# Nanobody substitutions against Marmota RNF181

The target is E3 ubiquitin-protein ligase RNF181 isoform X2, from Marmota: MDLEDLGLVVDWDHHLPPPAAKAVVESLPRTVISGSQAELKCPVCLLEFEEQETVIEMPCHHLFHSNCILPWLSKTNSCPLCRHELPTDDDTYEEHRRDKARKQQQQHRLENLHGAMYT

The starting binder is a nanobody, numbered sequentially along its chain: EVQLVESGGGLVEAGGSLRLSCVASGLTDYFYAEAWFRQVPGQEREFVSHILGIGVPTYYADSVKGRFTISRDNAKNAMYLQMNELKPDDTAVYYCAARDLTLNFGIDESDYDFWGQGTQVTVSS

Backbone model:
Amino acid sequence: MDLEDLGLVVDWDHHLPPPAAKAVVESLPRTVISGSQAELKCPVCLLEFEEQETVIEMPCHHLFHSNCILPWLSKTNSCPLCRHELPTDDDTYEEHRRDKARKQQQQHRLENLHGAMYT
Amino acid sequence: EVQLVESGGGLVEAGGSLRLSCVASGLTDYFYAEAWFRQVPGQEREFVSHILGIGVPTYYADSVKGRFTISRDNAKNAMYLQMNELKPDDTAVYYCAARDLTLNFGIDESDYDFWGQGTQVTVSS
């Protein structure tokens, strides 16, 4: 029995977001650790990066061991440290994200207009 | 308030198995890590294994890799450490610990914010 046929649709505001899109994860920059970067630690495991190891960089510029970030991104689409979201392959979630962004932008514009009226 | 309670320690012969449990309260979303550490009196605490709140990734110290398995049951808010092929060198007080991933913006070194009281594991030869 299909959950949509029962009226049971995903409430994305109260559900873990879907995994990051496979193509996006495969295209994430791989960075070779050198110099002062070897003093940095992976935020997930707290172990220092090793000189010349290849790590993954999120668009938020946080660096991670592959074995730390790839399993995480297979379950949800966000940076574990700062919650920056990657695109997903779930069309309903992506529409939810676009709708949420539009509503937030509209609310921000209304608040700015309201404040200007009183100043 | 985060509280962590360990259980499952005890005395076991070398080659035996034990399963440790850590029941947590106050962990309210998926952006945390839980870990097992162990300590022999007079020595610094040693990292054993960690797991993130969504159940992945996992990581193991080299000394336990292949013998220990960390897991999580989110319904029970519990973390487990299955310890197989135990050696006398595994004798220690085992602690569960937790940290909030999003509070470590500057990559704070290895400090976990919340700790249990510990459970003794003794492996006889």

Every structure and binding outcome described here is a computational prediction, not a measurement.

## Step 1: L101->F

With L101->F, the nanobody is predicted to be a far poorer binder than the starting design, our first baseline. L101 sits in CDR3 and only grazes target P43, W72, P80 and L81. With phenylalanine there, the complex can no longer be modelled reliably. Such light contacts hardly explain so large a loss, though a rigid ring may not fit where leucine does. We keep leucine.

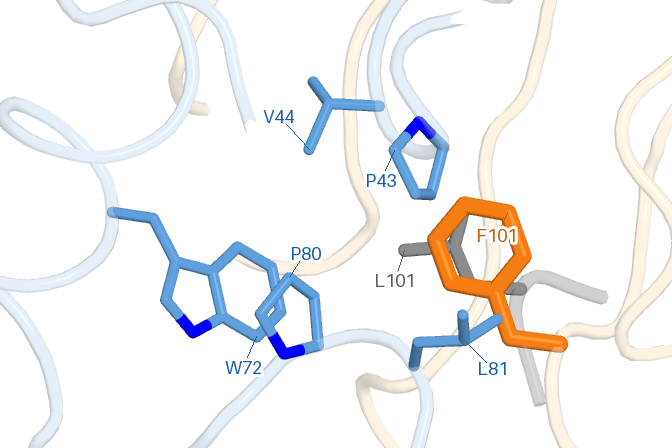
L101->F beside target P43, V44, W72, P80 and L81, with the old side chain in gray, the new one in orange and the target's residues in blue. The close-ups each come from a single predicted structure, whose polar contacts are dashed; a bond that most other predictions lack is treated as absent in the text.

## Step 2: L101->K

The binder is modified through L101->K, and its predicted affinity falls sharply. Again there is no dependable pose. The target residues around L101 are all nonpolar, so they offer little to a charged amine. Since an aromatic ring also fails, I infer that the position needs both the greasiness and the shape of leucine, which stays.

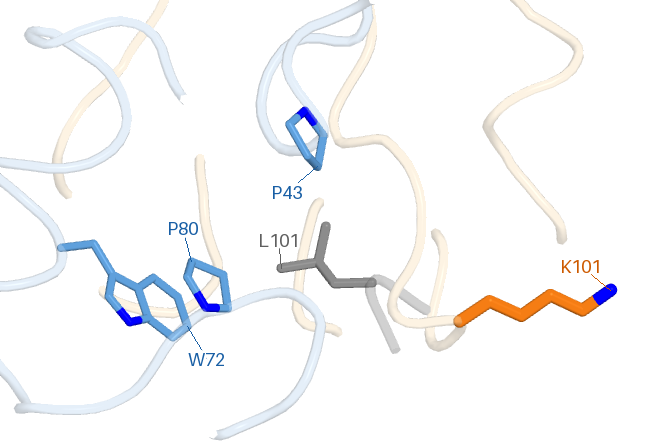
L101->K, overlaid on the earlier design's pose, near target P43, W72 and P80.

## Step 3: R99->I

Introducing R99->I into CDR3 greatly lowers the predicted affinity. In the baseline, R99 hydrogen-bonds to the backbone of target P43 and V44 and rests against L46. Isoleucine is short and branched and has no side-chain donor, and the variant finds no convincing placement on the target. Arginine's reach and polar tip may be what is missing, so we retain it.

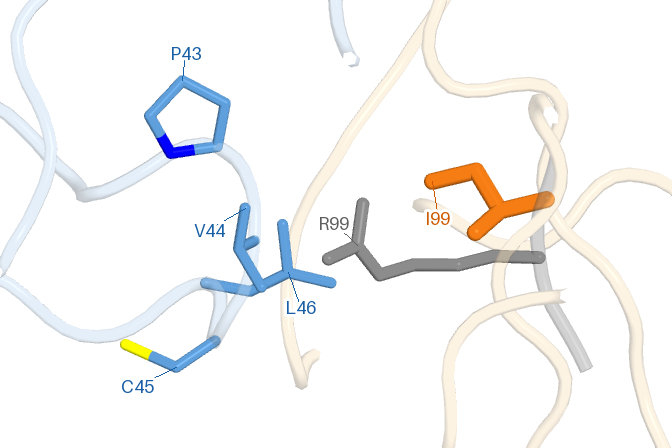
R99->I alongside target P43, V44, C45 and L46.

## Step 4: F105->S

F105->S gives what is likely a better binder than the baseline. The CDR3 phenylalanine only brushes target L81, and the serine makes no consistent contact at all, so the contacts don't account for the gain. Perhaps shedding a large, mostly idle ring lets the loop settle more comfortably. S105 goes into the baseline.

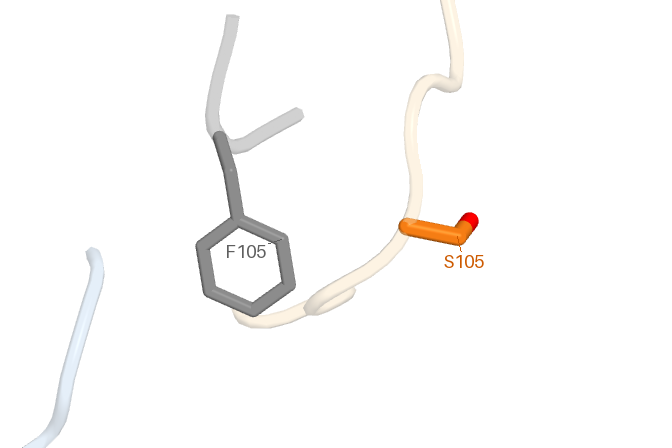
F105->S, with the old binder overlaid on the new pose and no target residue near enough to draw.

## Step 5: F31->Y/R99->Q

When the binder carries F31->Y/R99->Q, its computed affinity drops steeply. F31, in CDR1, lies against target W72, S78, P80 and R83, while R99 holds the P43–V44 backbone and touches L46. The variant has no trustworthy pose to inspect. Glutamine can donate hydrogen bonds but is shorter than arginine and uncharged, which makes it a suspect after step 3. Still, the pair cannot be separated here, and neither is adopted.

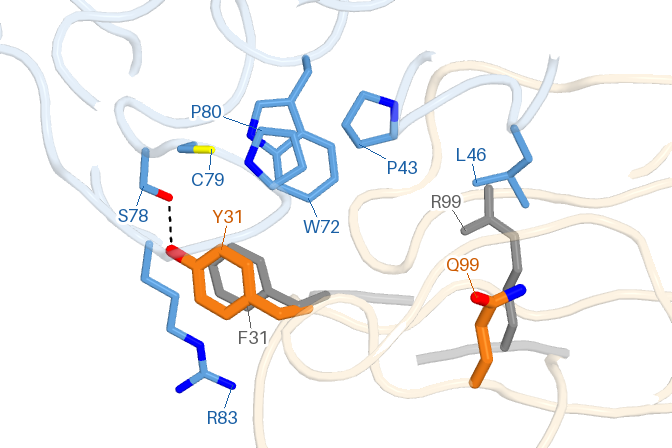
F31->Y/R99->Q with target P43, L46, W72, S78, C79, P80 and R83.

## Step 6: T102->S

Making T102->S in CDR3 leaves the predicted affinity about where it was. Threonine leans on target L81 and R83 and hydrogen-bonds to R83. Serine, one methyl group smaller, merely skims P80, L81 and R83. The contacts thin out at no clear cost, suggesting that they contribute little. With nothing gained, the baseline keeps T102.

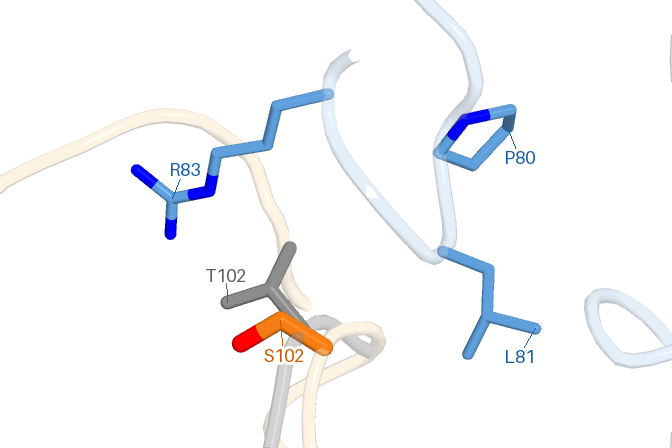
T102->S next to target P80, L81 and R83.

## Step 7: V56->R/S110->T

With V56->R/S110->T, we likely have a much poorer binder than the baseline. V56, in CDR2, sits against P71 and K75 on a target helix, whereas S110, in CDR3, scarcely reaches target K41 and L46. The prediction settles on no reliable arrangement. A long, positive arginine seems an awkward replacement for a compact valine beside K75, but the threonine's share is unknown. Both substitutions are dropped.

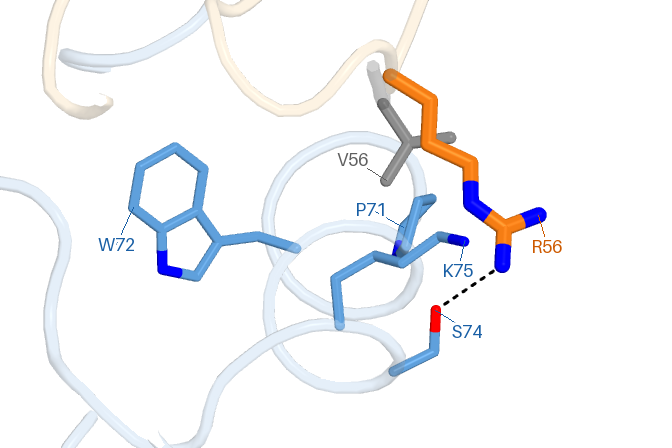
V56->R near target P71, W72, S74 and K75.

## Step 8: A33->L/I54->T

Here the binder is altered by A33->L/I54->T, and its predicted affinity rises. In CDR1, A33 has no lasting contact, but leucine is long enough to reach target L46 and make a hydrophobic pair. In CDR2, threonine keeps isoleucine's contacts with target W72 and K75 while letting go of L16.

The hydrogen bonds shift too. Binder R99 loses its bonds to the P43 and V44 backbone, and binder H50 gains one to the V44 backbone. Those particular arginine bonds therefore look dispensable, at least in this setting. This step cannot apportion the gain between the substitutions, and both are carried forward.

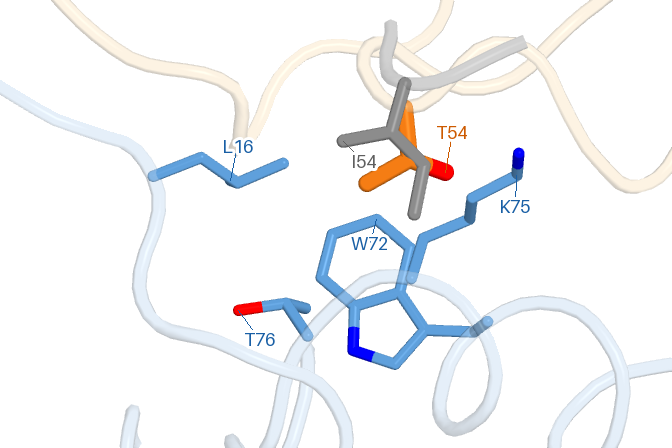
I54->T with target L16, W72, K75 and T76.

## Step 9: I107->R

Introducing I107->R into CDR3 raises the modelled affinity. Isoleucine lies against target L46, whereas the arginine makes only a glancing contact with K41. Giving up a hydrophobic contact to approach another positive residue is no obvious recipe for improvement, and the contacts leave this result unexplained. R107 joins the baseline.

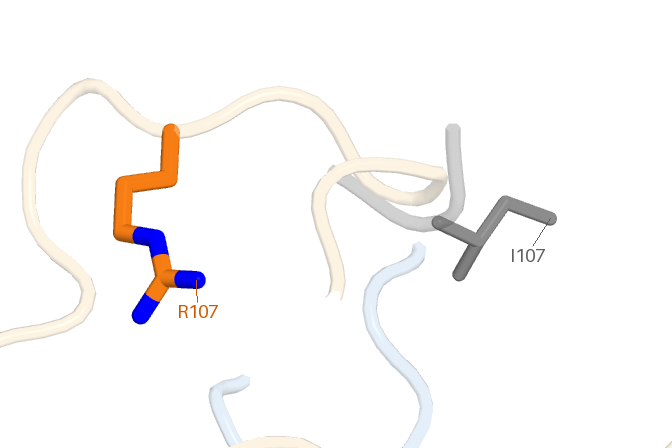
I107->R, with the old binder superposed on the new pose and no target residue within drawing range.

## Step 10: Y30->H/L52->Y

The Y30->H/L52->Y variant is expected to bind far less well than the baseline. Y30, in CDR1, spreads over target L16, P17, W72 and T76 and hydrogen-bonds to T76. L52, in CDR2, nestles against target V44 and W72. No credible pose survives the double substitution. Histidine may cover less surface, and tyrosine may crowd the space that leucine fills. Either could be responsible, and we take neither.

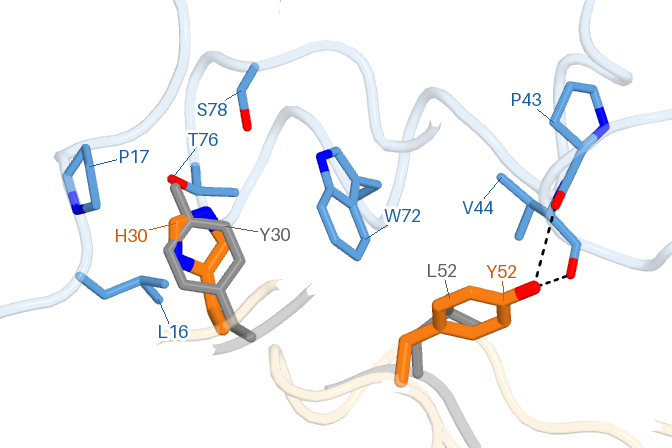
Y30->H/L52->Y among target L16, P17, P43, V44, W72, T76 and S78.

## Step 11: L33->A

The binder is changed through L33->A, and its predicted affinity falls. Alanine cannot reach target L46, and binder H50 loses both its own contact with L46 and its hydrogen bond to the V44 backbone. R99 regains its bonds to the P43 and V44 backbone, apparently without making up the difference.

Because T54 remains, this reversal isolates position 33. Leucine helps in its own right, probably by covering L46 and favoring the arrangement in which H50 engages the target. L33 stays.

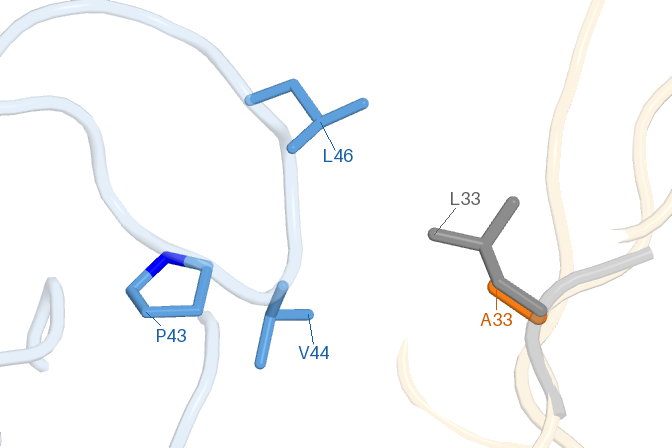
L33->A beside target P43, V44 and L46.

## Step 12: Y30->K

Putting Y30->K into CDR1 lowers the computed affinity. Lysine still touches target L16, but tyrosine's contacts with P17, W72 and T76 are gone, along with the hydrogen bond to T76. Binder H50 also slips off L46. The lost ring may matter, as may adding positive charge to a loop that faces target R83. The baseline is unchanged.

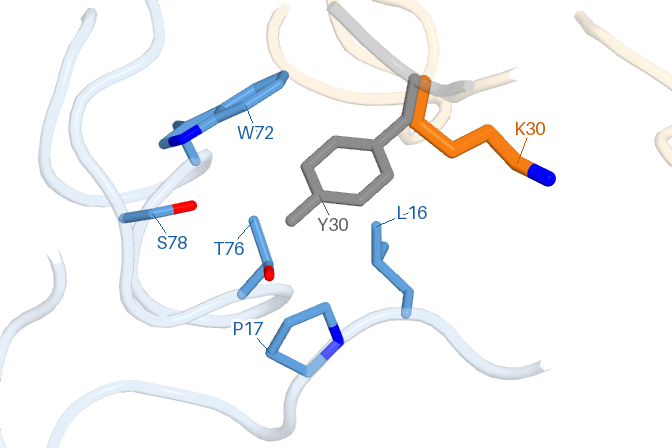
Y30->K with target L16, P17, W72, T76 and S78.

## Step 13: V56->D/Y59->V

V56->D/Y59->V likely makes a far weaker binder than the baseline. Both positions are in CDR2, with V56 against target P71 and K75, and Y59 covering V44, C45 and C68. The variant cannot be placed with any confidence.

One might expect aspartate to pair with K75, but it also puts a charge against P71, and valine at 59 offers much less surface than tyrosine. Both charges have now fared badly at 56, which hints at a need for nonpolar contact, although each came with a second substitution. We keep V56 and Y59.

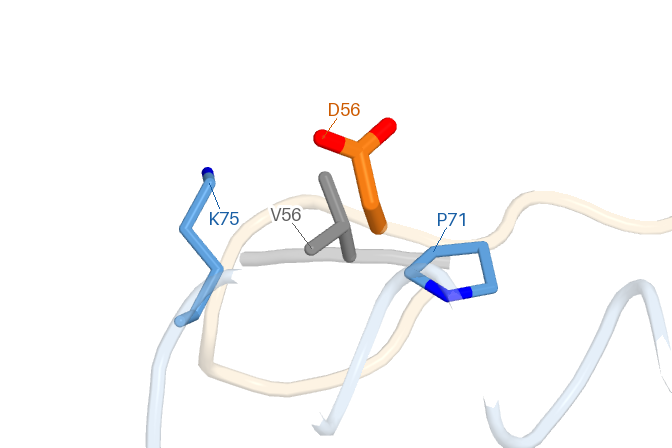
V56->D facing target P71 and K75.

## Step 14: P57->L/R107->P

With the binder modified by P57->L/R107->P, predicted affinity falls a long way. P57, in CDR2, fits against target V44, C68 and P71, while R107 just grazes K41. There is no reliable model of the new complex. Removing one proline and adding another changes the backbone constraints in two loops, so the damage could be conformational as much as a matter of fit. We cannot say which loop suffers, and both substitutions are discarded.

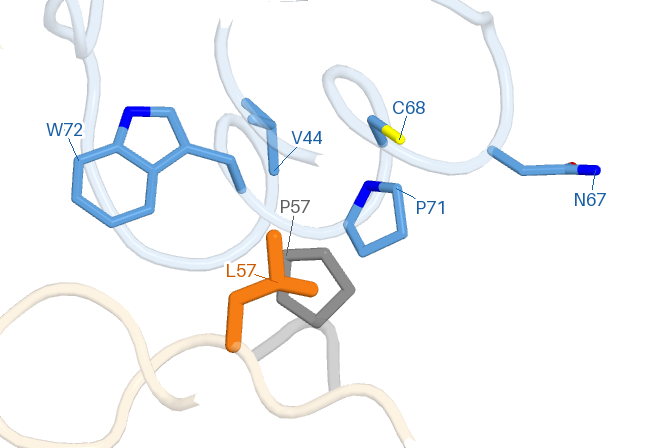
P57->L with target V44, N67, C68, P71 and W72.

## Step 15: Y30->E/F31->Y

Introducing Y30->E/F31->Y into CDR1 raises the predicted affinity. Y31 preserves phenylalanine's contacts with target W72, S78, P80 and R83 and adds a hydrogen bond to S78. E30 touches only L16, giving up the old tyrosine's other contacts and its bond to T76.

CDR3 adjusts as well. L103 now rests on target L81, and N104 hydrogen-bonds to the K41 backbone. Meanwhile R99 leaves target L46, L101 leaves W72 and T102 leaves L81.

E30 keeps no more contacts than K30 did, so the different outcome may reflect its opposite charge, the new Y31 bond, or both. Y31 is evidently acceptable here, which strengthens the suspicion that R99->Q causes the loss in step 5. Both substitutions enter the baseline.

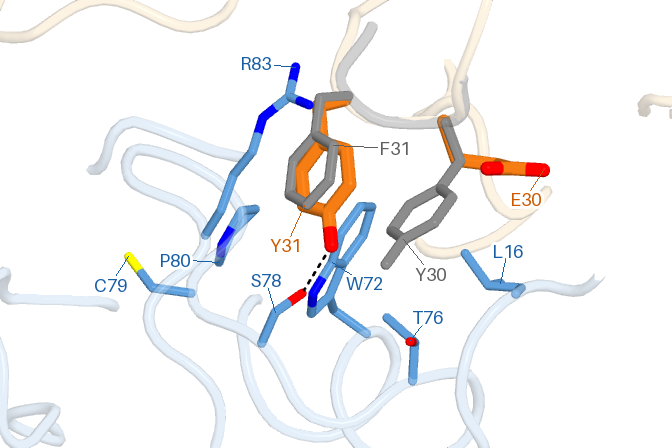
Y30->E/F31->Y among target L16, W72, T76, S78, C79, P80 and R83.

## Step 16: S105->D

With S105->D in CDR3, the nanobody is likely a poorer binder than the baseline. Serine now lightly touches target K41 and L46, while aspartate has no persistent partner. The neighbors lose contacts too: N104 its hydrogen bond to the K41 backbone, and R107 its hold on target L47. Since serine also outperforms phenylalanine, a small neutral residue probably lets this loop present its other side chains best. We keep S105.

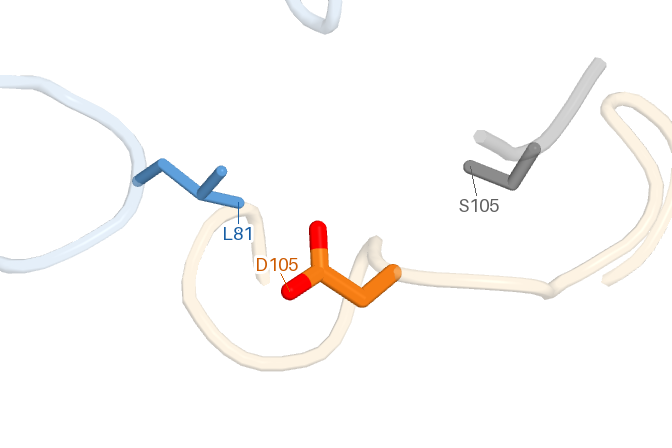
S105->D, with the old binder overlaid on the new pose, near target L81.

## What this target wants

The best design is the one from step 15, carrying Y30->E/F31->Y/A33->L/I54->T/F105->S/I107->R: EVQLVESGGGLVEAGGSLRLSCVASGLTDEYYLEAWFRQVPGQEREFVSHILGTGVPTYYADSVKGRFTISRDNAKNAMYLQMNELKPDDTAVYYCAARDLTLNSGRDESDYDFWGQGTQVTVSS

Its interface is modelled with confidence, and it is predicted to bind far better than the starting nanobody.

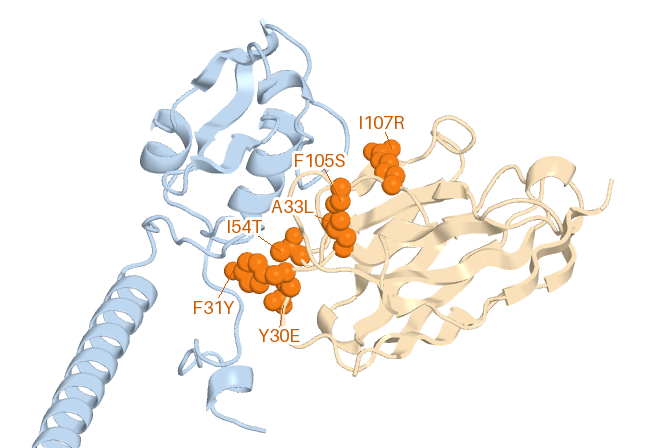
The whole final complex, with the target in pale blue, the binder in pale orange and the side chains that differ from the start as orange spheres.

The predictions favor a binder that covers two largely hydrophobic areas and adds a few well-placed polar contacts. The first is the target's V44–L47 loop. Binder L33 supplies the aliphatic reach to L46, H50 hydrogen-bonds to the V44 backbone, and Y59 lies over V44, C45 and C68. In the final model, R107 also rests on L46 and L47 and bonds to the C45 backbone, while N104 bonds to the backbone of K41.

The second area runs from the target's P71–K75 helix into the loop bearing P80, L81 and R83. Compact CDR2 side chains suit the helix, namely L52, T54, V56 and P57. An aromatic at binder position 31 spans W72 to R83, with tyrosine also bonding to S78. Binder D29 forms a salt bridge with R83, and L101 and L103 cover the P80–L81 stretch.

The predictions argue against phenylalanine or lysine at binder position 101, alanine at 33, lysine at 30, and phenylalanine or aspartate at 105, where small, neutral serine does best. They also favor keeping R99, although it has no steady target contact in the final model. Charge at 56, a larger residue at 52 or 57, a smaller one at 59 and proline at 107 all look risky, but that evidence comes only from paired substitutions.